The target was the ribonuclease VapC from Chloroflexota.

Target sequence: MTYLVDSDWVADYLKGRPGAVTLLDRLFPDGIAISIVTFAEVCEGIYYGRDPKRNEQIFRRFLEGVIVVGISRPIARRFALIRGNLRAKGQLIPQPDLFIAATALHHRFTLLTRNAKDFERIHDLKLYQSELPAG

Starting nanobody, numbered sequentially along the chain: QVQLVESGGGLVQPGGSLRLSCAASGFTFRNYNFNWYRQVPGQGLEWVTSIIGPSRTYYADSVKGRFTVSRDNPKSTVSLQMNSLKPEDTGVYYCMAIDKTEGLTRHWGQGTQVTVSS

This is the structural model for those sequences.
Amino acid sequence: MTYLVDSDWVADYLKGRPGAVTLLDRLFPDGIAISIVTFAEVCEGIYYGRDPKRNEQIFRRFLEGVIVVGISRPIARRFALIRGNLRAKGQLIPQPDLFIAATALHHRFTLLTRNAKDFERIHDLKLYQSELPAG
Amino acid sequence: QVQLVESGGGLVQPGGSLRLSCAASGFTFRNYNFNWYRQVPGQGLEWVTSIIGPSRTYYADSVKGRFTVSRDNPKSTVSLQMNSLKPEDTGVYYCMAIDKTEGLTRHWGQGTQVTVSS
């Protein structure tokens, strides 16, 4: 099972939040990916946050164990289909989230997100059913 | 063309040691994360240990403190040092590589038998 992890989980991991560290460390053996969109969002937080040199080193170490997945033509087509469907229903979500969903669908990854409500609208998208682990 | 070949299995007495090796070929070794799994008689496939990136390691509770995983990127090998072996460590040990550059494709070795007999 391969997990696509969104920016909120990555940011919490990089900050050393115990729930995120425990969960992601458990998932690393199974395989972790992030979207290029997530990569960009995390970089923005690092470049315009506190202590960018230290946090960039922490992120580099995290990246040693993951794949960063780009947006291919098939993923872009999937994005267009999802967006059109949600627009027709009046249920649009932010475009960065739609690219993340399209990435997960194309690769058949399970999405790890703190915002399951927005992603529940997307047909066939697998969501990791997570409350934070005890401890 | 991606090939993983395990070696170093054998028969050992309880309390003994073995060093397993997994030789990898047909890919750029640094682009992979590696796992060891074992098939224990009467049980399913059990995760044992992982090495993620150059040096980040994870261990199953049943082997912590006794087993050490390492990788040698120049030699394209992953090693599993197994100390203080117990009869319950008996099984077929498999090396598994996850390709970080091709959608996390999984490649399995053929396995090597470890027997710890009392």

Nothing was measured at the bench; all structures and effects on binding were predicted by computation.

## Candidate 1: position 106

Substituting R to W at position 106 sharply lowered the predicted affinity. This CDR3 arginine had hydrogen-bonded to the backbone of target D30, whereas the tryptophan variant could not be placed reliably, leaving the cause unclear. The starting nanobody remained the working design.

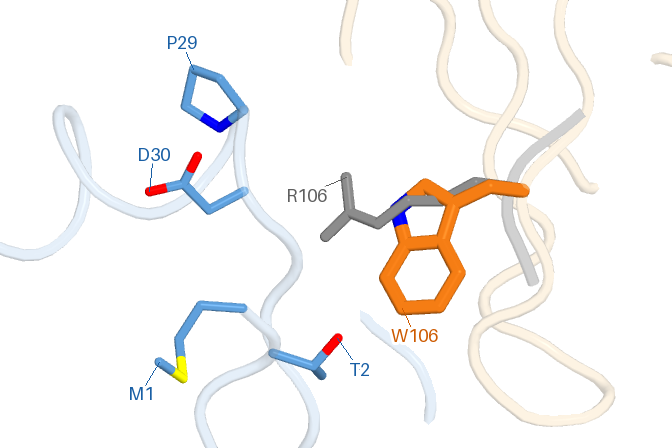
R to W at position 106, overlaid on the earlier pose near target M1, T2, P29 and D30, with the old side chain gray, the new one orange and target residues blue. In every panel, a dashed line is a polar contact in that particular model; the text goes by what most predictions agree on, which may be fewer bonds.

## Candidate 2: position 100

Compared with the working design, the binder carrying K to L at position 100 showed a large gain in predicted affinity. In CDR3, the lysine's hydrogen bond to the backbone of target E64 gave way to leucine packing against target G65. Binder N33 also gained packing on that glycine, and binder R56 on target F28. Glycine leaves its backbone exposed, and leucine may have covered it without the cost of desolvating a charge. This became the working design.

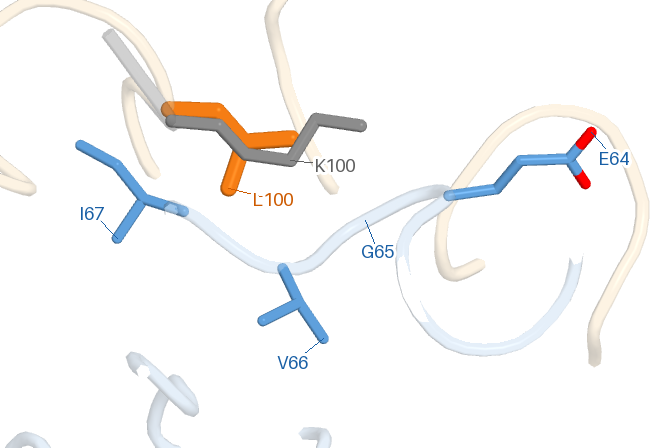
K to L at position 100, with target E64, G65, V66 and I67.

## Candidate 3: position 106

For R to Q at position 106, the prediction was essentially no difference. Arginine had hydrogen-bonded to the backbones of target M1 and D30, while glutamine only grazed D30, suggesting that those bonds contributed little net benefit. Arginine was retained.

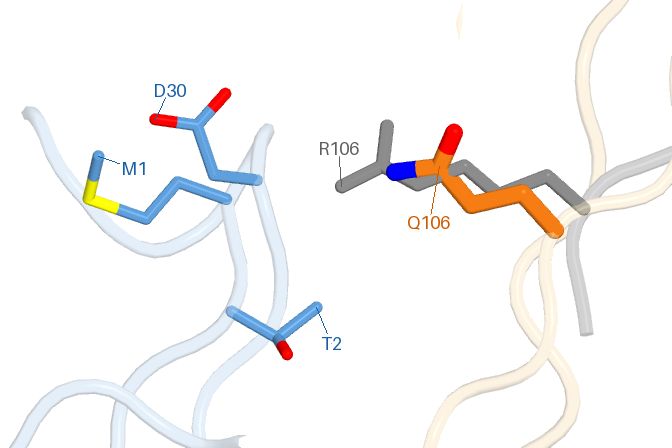
R to Q at position 106, with target M1, T2 and D30.

## Candidate 4: position 106

Repeating R to W at position 106, now alongside binder L100, lowered the modelled affinity. Tryptophan lay against target M1 without arginine's backbone hydrogen bonds. Since glutamine had lost those bonds harmlessly, the bulky ring was the likelier problem. The working design stood.

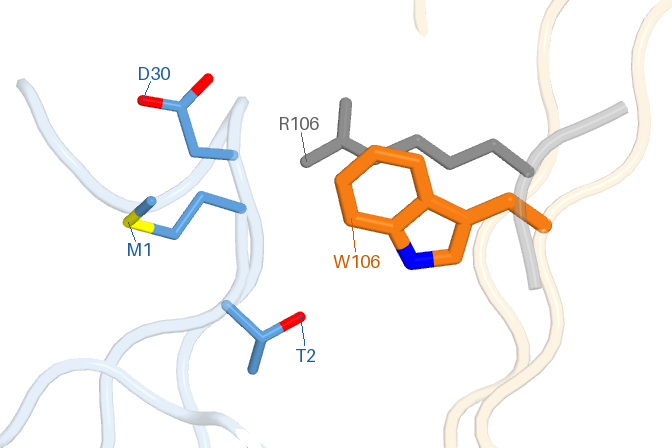
R to W at position 106, with target M1, T2 and D30.

## Candidate 5: position 54

Relative to the working design, P to K at position 54 produced little change in predicted affinity. The CDR2 proline had rested against target E64, which lysine scarcely reached. Nearby opposite charges did not guarantee a salt bridge, and proline was kept.

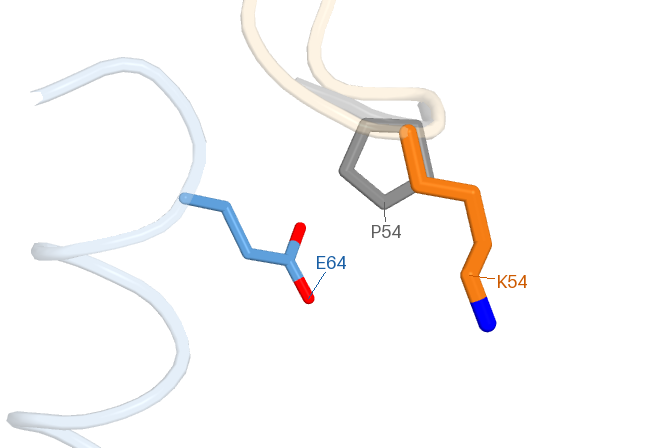
P to K at position 54, with target E64.

## Candidate 6: position 52

For I to Y at position 52, the computed verdict was far worse. This CDR2 isoleucine had packed against target F28 and G65, but the variant had no dependable binding pose. Tyrosine's long, rigid ring may have overfilled the space, and it was not adopted.

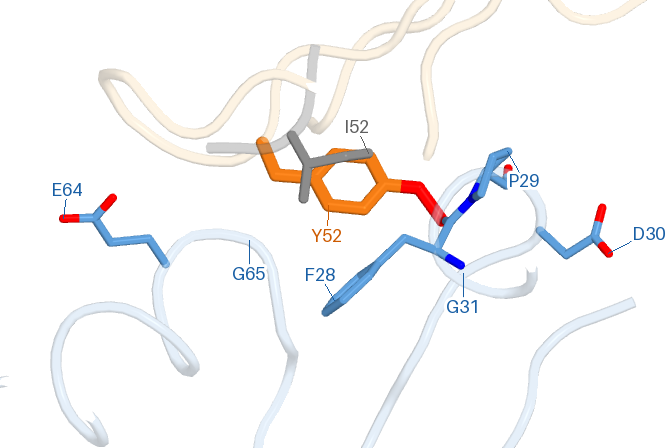
I to Y at position 52, with target residues including F28, P29, E64 and G65.

## Candidate 7: positions 56 and 104

Combining R to Y at position 56 with L to M at position 104 greatly reduced the expected affinity. Binder R56, in CDR2, had lain against target F28 and hydrogen-bonded to the backbone of target R61. Binder L104, in CDR3, had contacted the largely nonpolar patch of target T2, I67 and F109. No reliable complex emerged, neither substitution could be blamed separately, and both were dropped.

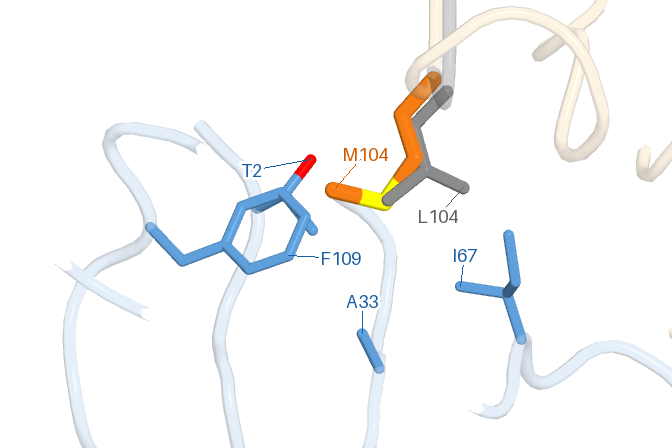
L to M at position 104, overlaid on the earlier pose near target T2, A33, I67 and F109.

## Candidate 8: position 33

Against the working design, the binder with N to D at position 33 showed a large loss of predicted affinity. The CDR1 asparagine had packed against target G65 and hydrogen-bonded to its backbone; with aspartate, the pose was uncertain. Aspartate has a similar shape but is charged and lacks the amide donor, so it may have been a poor partner for a backbone carbonyl. Asparagine stayed.

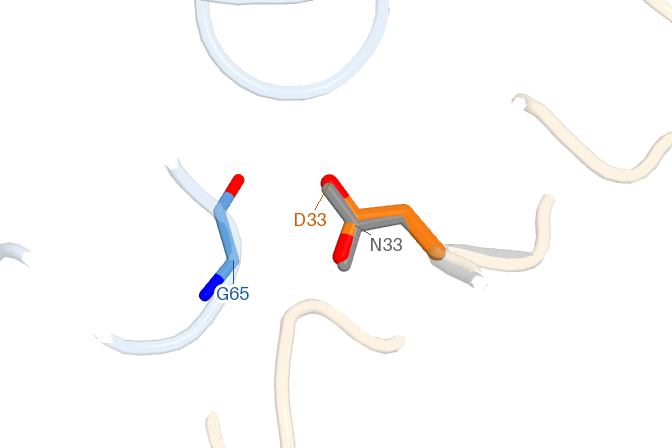
N to D at position 33, overlaid on the earlier pose near target G65.

## Candidate 9: positions 58 and 98

For Y to K at position 58 with I to H at position 98, the prediction was far worse. The CDR2 tyrosine had hydrogen-bonded to target D25 and packed against it and target F28. The CDR3 isoleucine had merely brushed target P29, D30 and G31. Without a trustworthy pose for the variant, the contacts could not identify the cause. Neither substitution was kept.

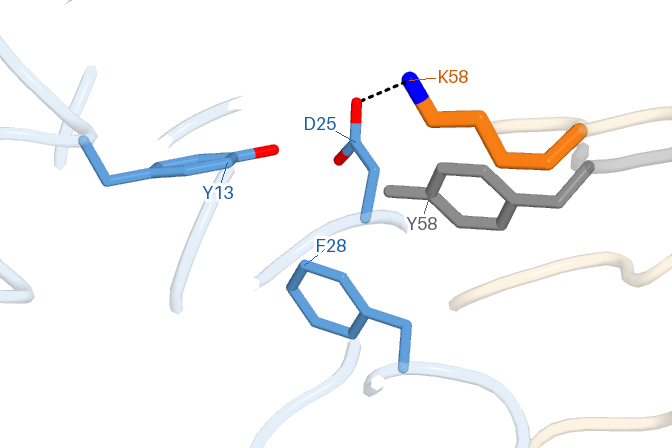
Y to K at position 58, with target Y13, D25 and F28.

## Candidate 10: positions 58 and 106

Together, Y to A at position 58 and R to A at position 106 sharply lowered the computed affinity. Neither alanine held a steady contact, leaving target D25 and F28 without the tyrosine, and target M1 and D30 without the arginine. Binder N33, S50 and I52 lost packing, although L100 and L104 gained some. The earlier tolerance of glutamine at 106 pointed toward position 58 without proving it responsible. Both were discarded.

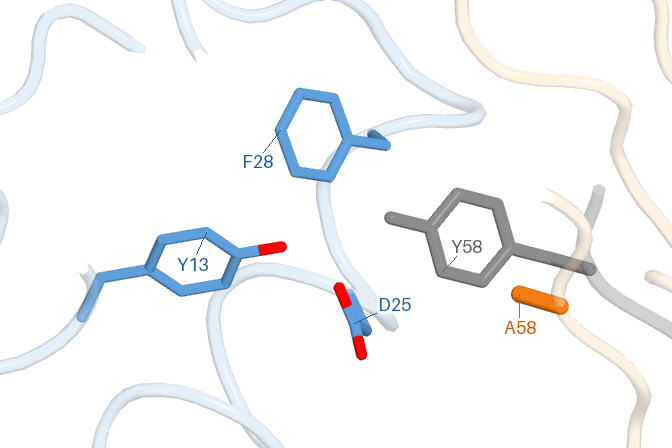
Y to A at position 58, with target Y13, D25 and F28.

## Candidate 11: positions 58 and 98

Compared with the working design, the binder carrying Y to R at position 58 and I to L at position 98 lost predicted affinity. Arginine engaged target D25 through a salt bridge, packing and a backbone hydrogen bond, but gave up tyrosine's contact with target F28. Binder L98 remained peripheral. Binder S50, I52 and R56 lost packing, while L104 gained target G31. The lost packing may have outweighed the salt bridge, and the pair was set aside.

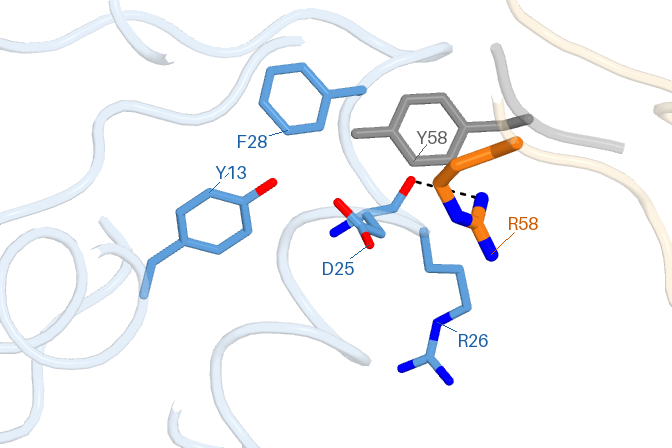
Y to R at position 58, with target Y13, D25, R26 and F28.

## Candidate 12: position 56

For R to S at position 56, the modelled result was far worse, and no convincing pose was found. Serine was probably too short to replace arginine's contacts with target F28 and the backbone of target R61. Arginine remained.

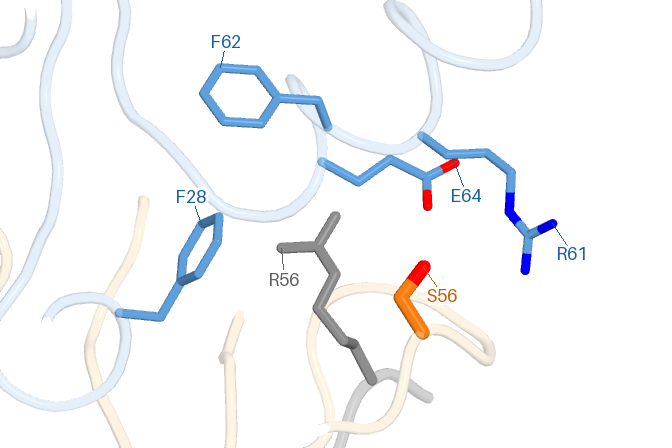
R to S at position 56, with target F28, R61, F62 and E64.

## Candidate 13: positions 55 and 58

Pairing S to D at position 55 with Y to L at position 58 raised the predicted affinity. In CDR2, serine had made no lasting contact, whereas aspartate formed a salt bridge with target R61. Leucine preserved tyrosine's packing on target D25, but not its hydrogen bond or its contact with target F28.

Binder R56 exchanged its bond to the target R61 backbone for a hydrogen bond to target Y13 and a salt bridge with target D25. Binder L100 gained target V66, while binder N33 and S50 lost packing. Better charge pairing plausibly explained the gain, though neither substitution was tested alone. Both entered the working design.

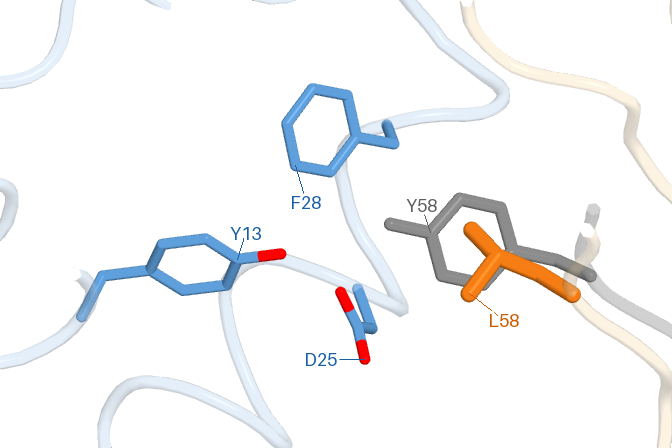
Y to L at position 58, with target Y13, D25 and F28.

## Candidate 14: positions 56 and 106

Relative to the new working design, R to Y at position 56 with R to Q at position 106 caused a large loss of predicted affinity. Binder R56 had engaged target Y13 and D25, and binder R106 had engaged target M1, T2 and D30. Neither replacement held a contact, and the pose shifted. Glutamine's earlier neutrality made position 56 the stronger suspect. Both arginines were kept.

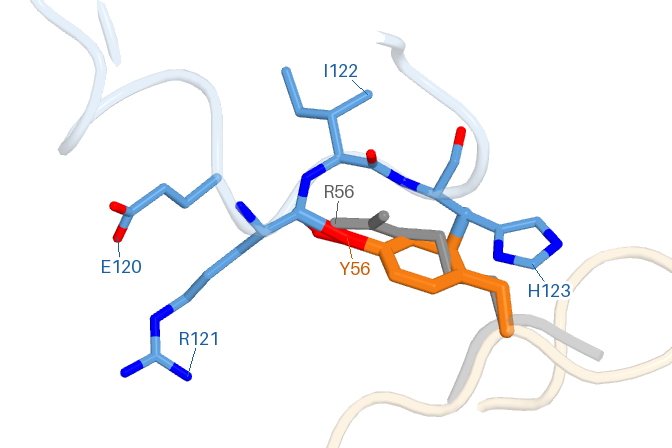
R to Y at position 56, with the earlier binder overlaid on the new pose near target E120, R121, I122 and H123.

## Candidate 15: position 50

For S to I at position 50, the prediction was better. The CDR2 serine had only skimmed target P29, whereas isoleucine packed against target F28, and binder N33 regained its packing on target G65. The branched hydrocarbon probably covered aromatic surface beyond serine's reach. This became the working design.

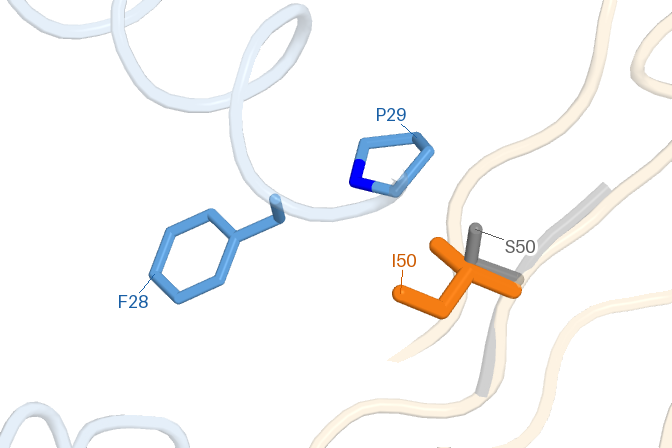
S to I at position 50, with target F28 and P29.

## Candidate 16: position 52

Substituting I to R at position 52 lowered the expected affinity. Arginine kept the packing on target F28 and added hydrogen bonds to target Y13 and the backbones of target F62 and E64, but lost target G65. Binder L100 lost target V66, and binder R56 sat near the like-charged target R61. The new bonds may not have repaid the lost packing and crowded positive charge. Isoleucine stayed.

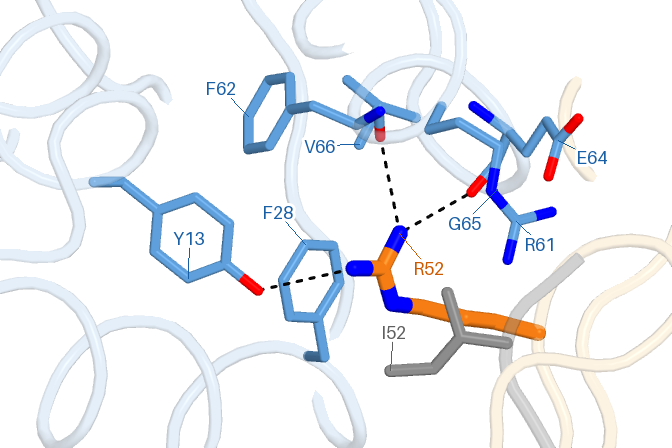
I to R at position 52, with target residues including Y13, F28, F62, E64 and G65.

## Candidate 17: positions 33 and 52

Compared with the working design, the binder carrying N to H at position 33 and I to W at position 52 showed a steep fall in predicted affinity. Both original residues had contacted target G65, with isoleucine also against target F28. The variant had no reliable pose; the rings may have crowded this surface, but their separate effects were unknown. Neither was adopted.

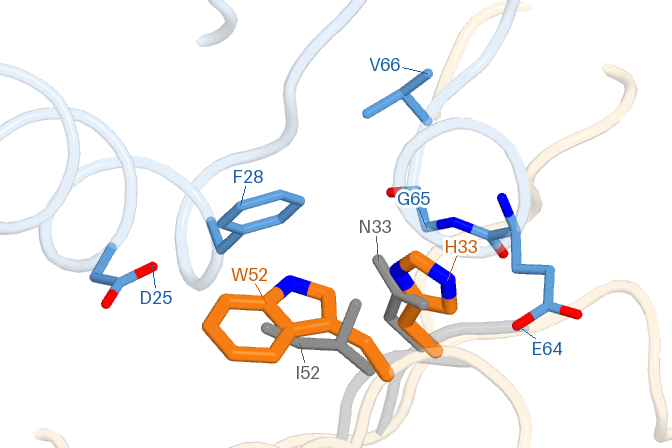
N to H at position 33 and I to W at position 52, overlaid on the earlier pose near target D25, F28, E64, G65 and V66.

## What the predictions favored

Candidate 15 was the best overall, with a confidently modelled interface and much better predicted binding than the start. It carried S to I at position 50, S to D at 55, Y to L at 58 and K to L at 100.

Final sequence: QVQLVESGGGLVQPGGSLRLSCAASGFTFRNYNFNWYRQVPGQGLEWVTIIIGPDRTLYADSVKGRFTVSRDNPKSTVSLQMNSLKPEDTGVYYCMAIDLTEGLTRHWGQGTQVTVSS

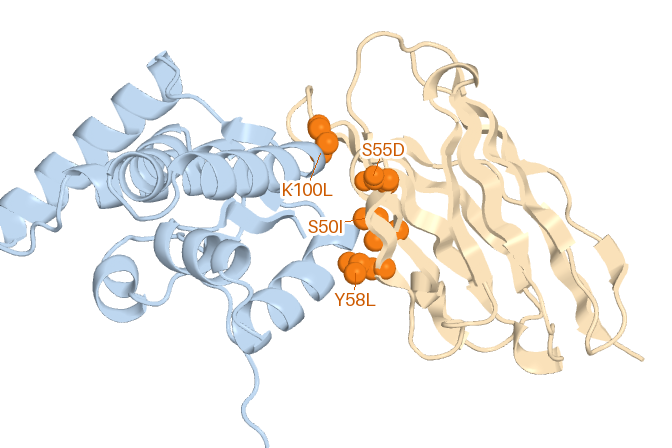
The final complex, with the target pale blue, the binder pale orange and side chains differing from the start as orange spheres.

The predictions favored medium-sized aliphatic side chains: binder I50 and I52 against target F28, binder I52 and L100 over target G65, and binder L104 on the patch around target I67 and F109. Binder W47 and N35 met target P29, although neither was varied.

Among polar residues, they favored a neutral amide at binder position 33 for the target G65 backbone and, as a pair, binder D55 facing target R61 with binder L58 against target D25. Arginine was preferred at binder position 56, since every candidate replacing it fared far worse, even though it was not among the final model's main contacts.

Binder positions 54 and 106 tolerated lysine and glutamine, respectively. The predictions argued against aspartate at 33, large rings or arginine at 52, serine at 56 and tryptophan at 106, and more broadly against gaining polar contacts at the expense of packing around target F28 and G65.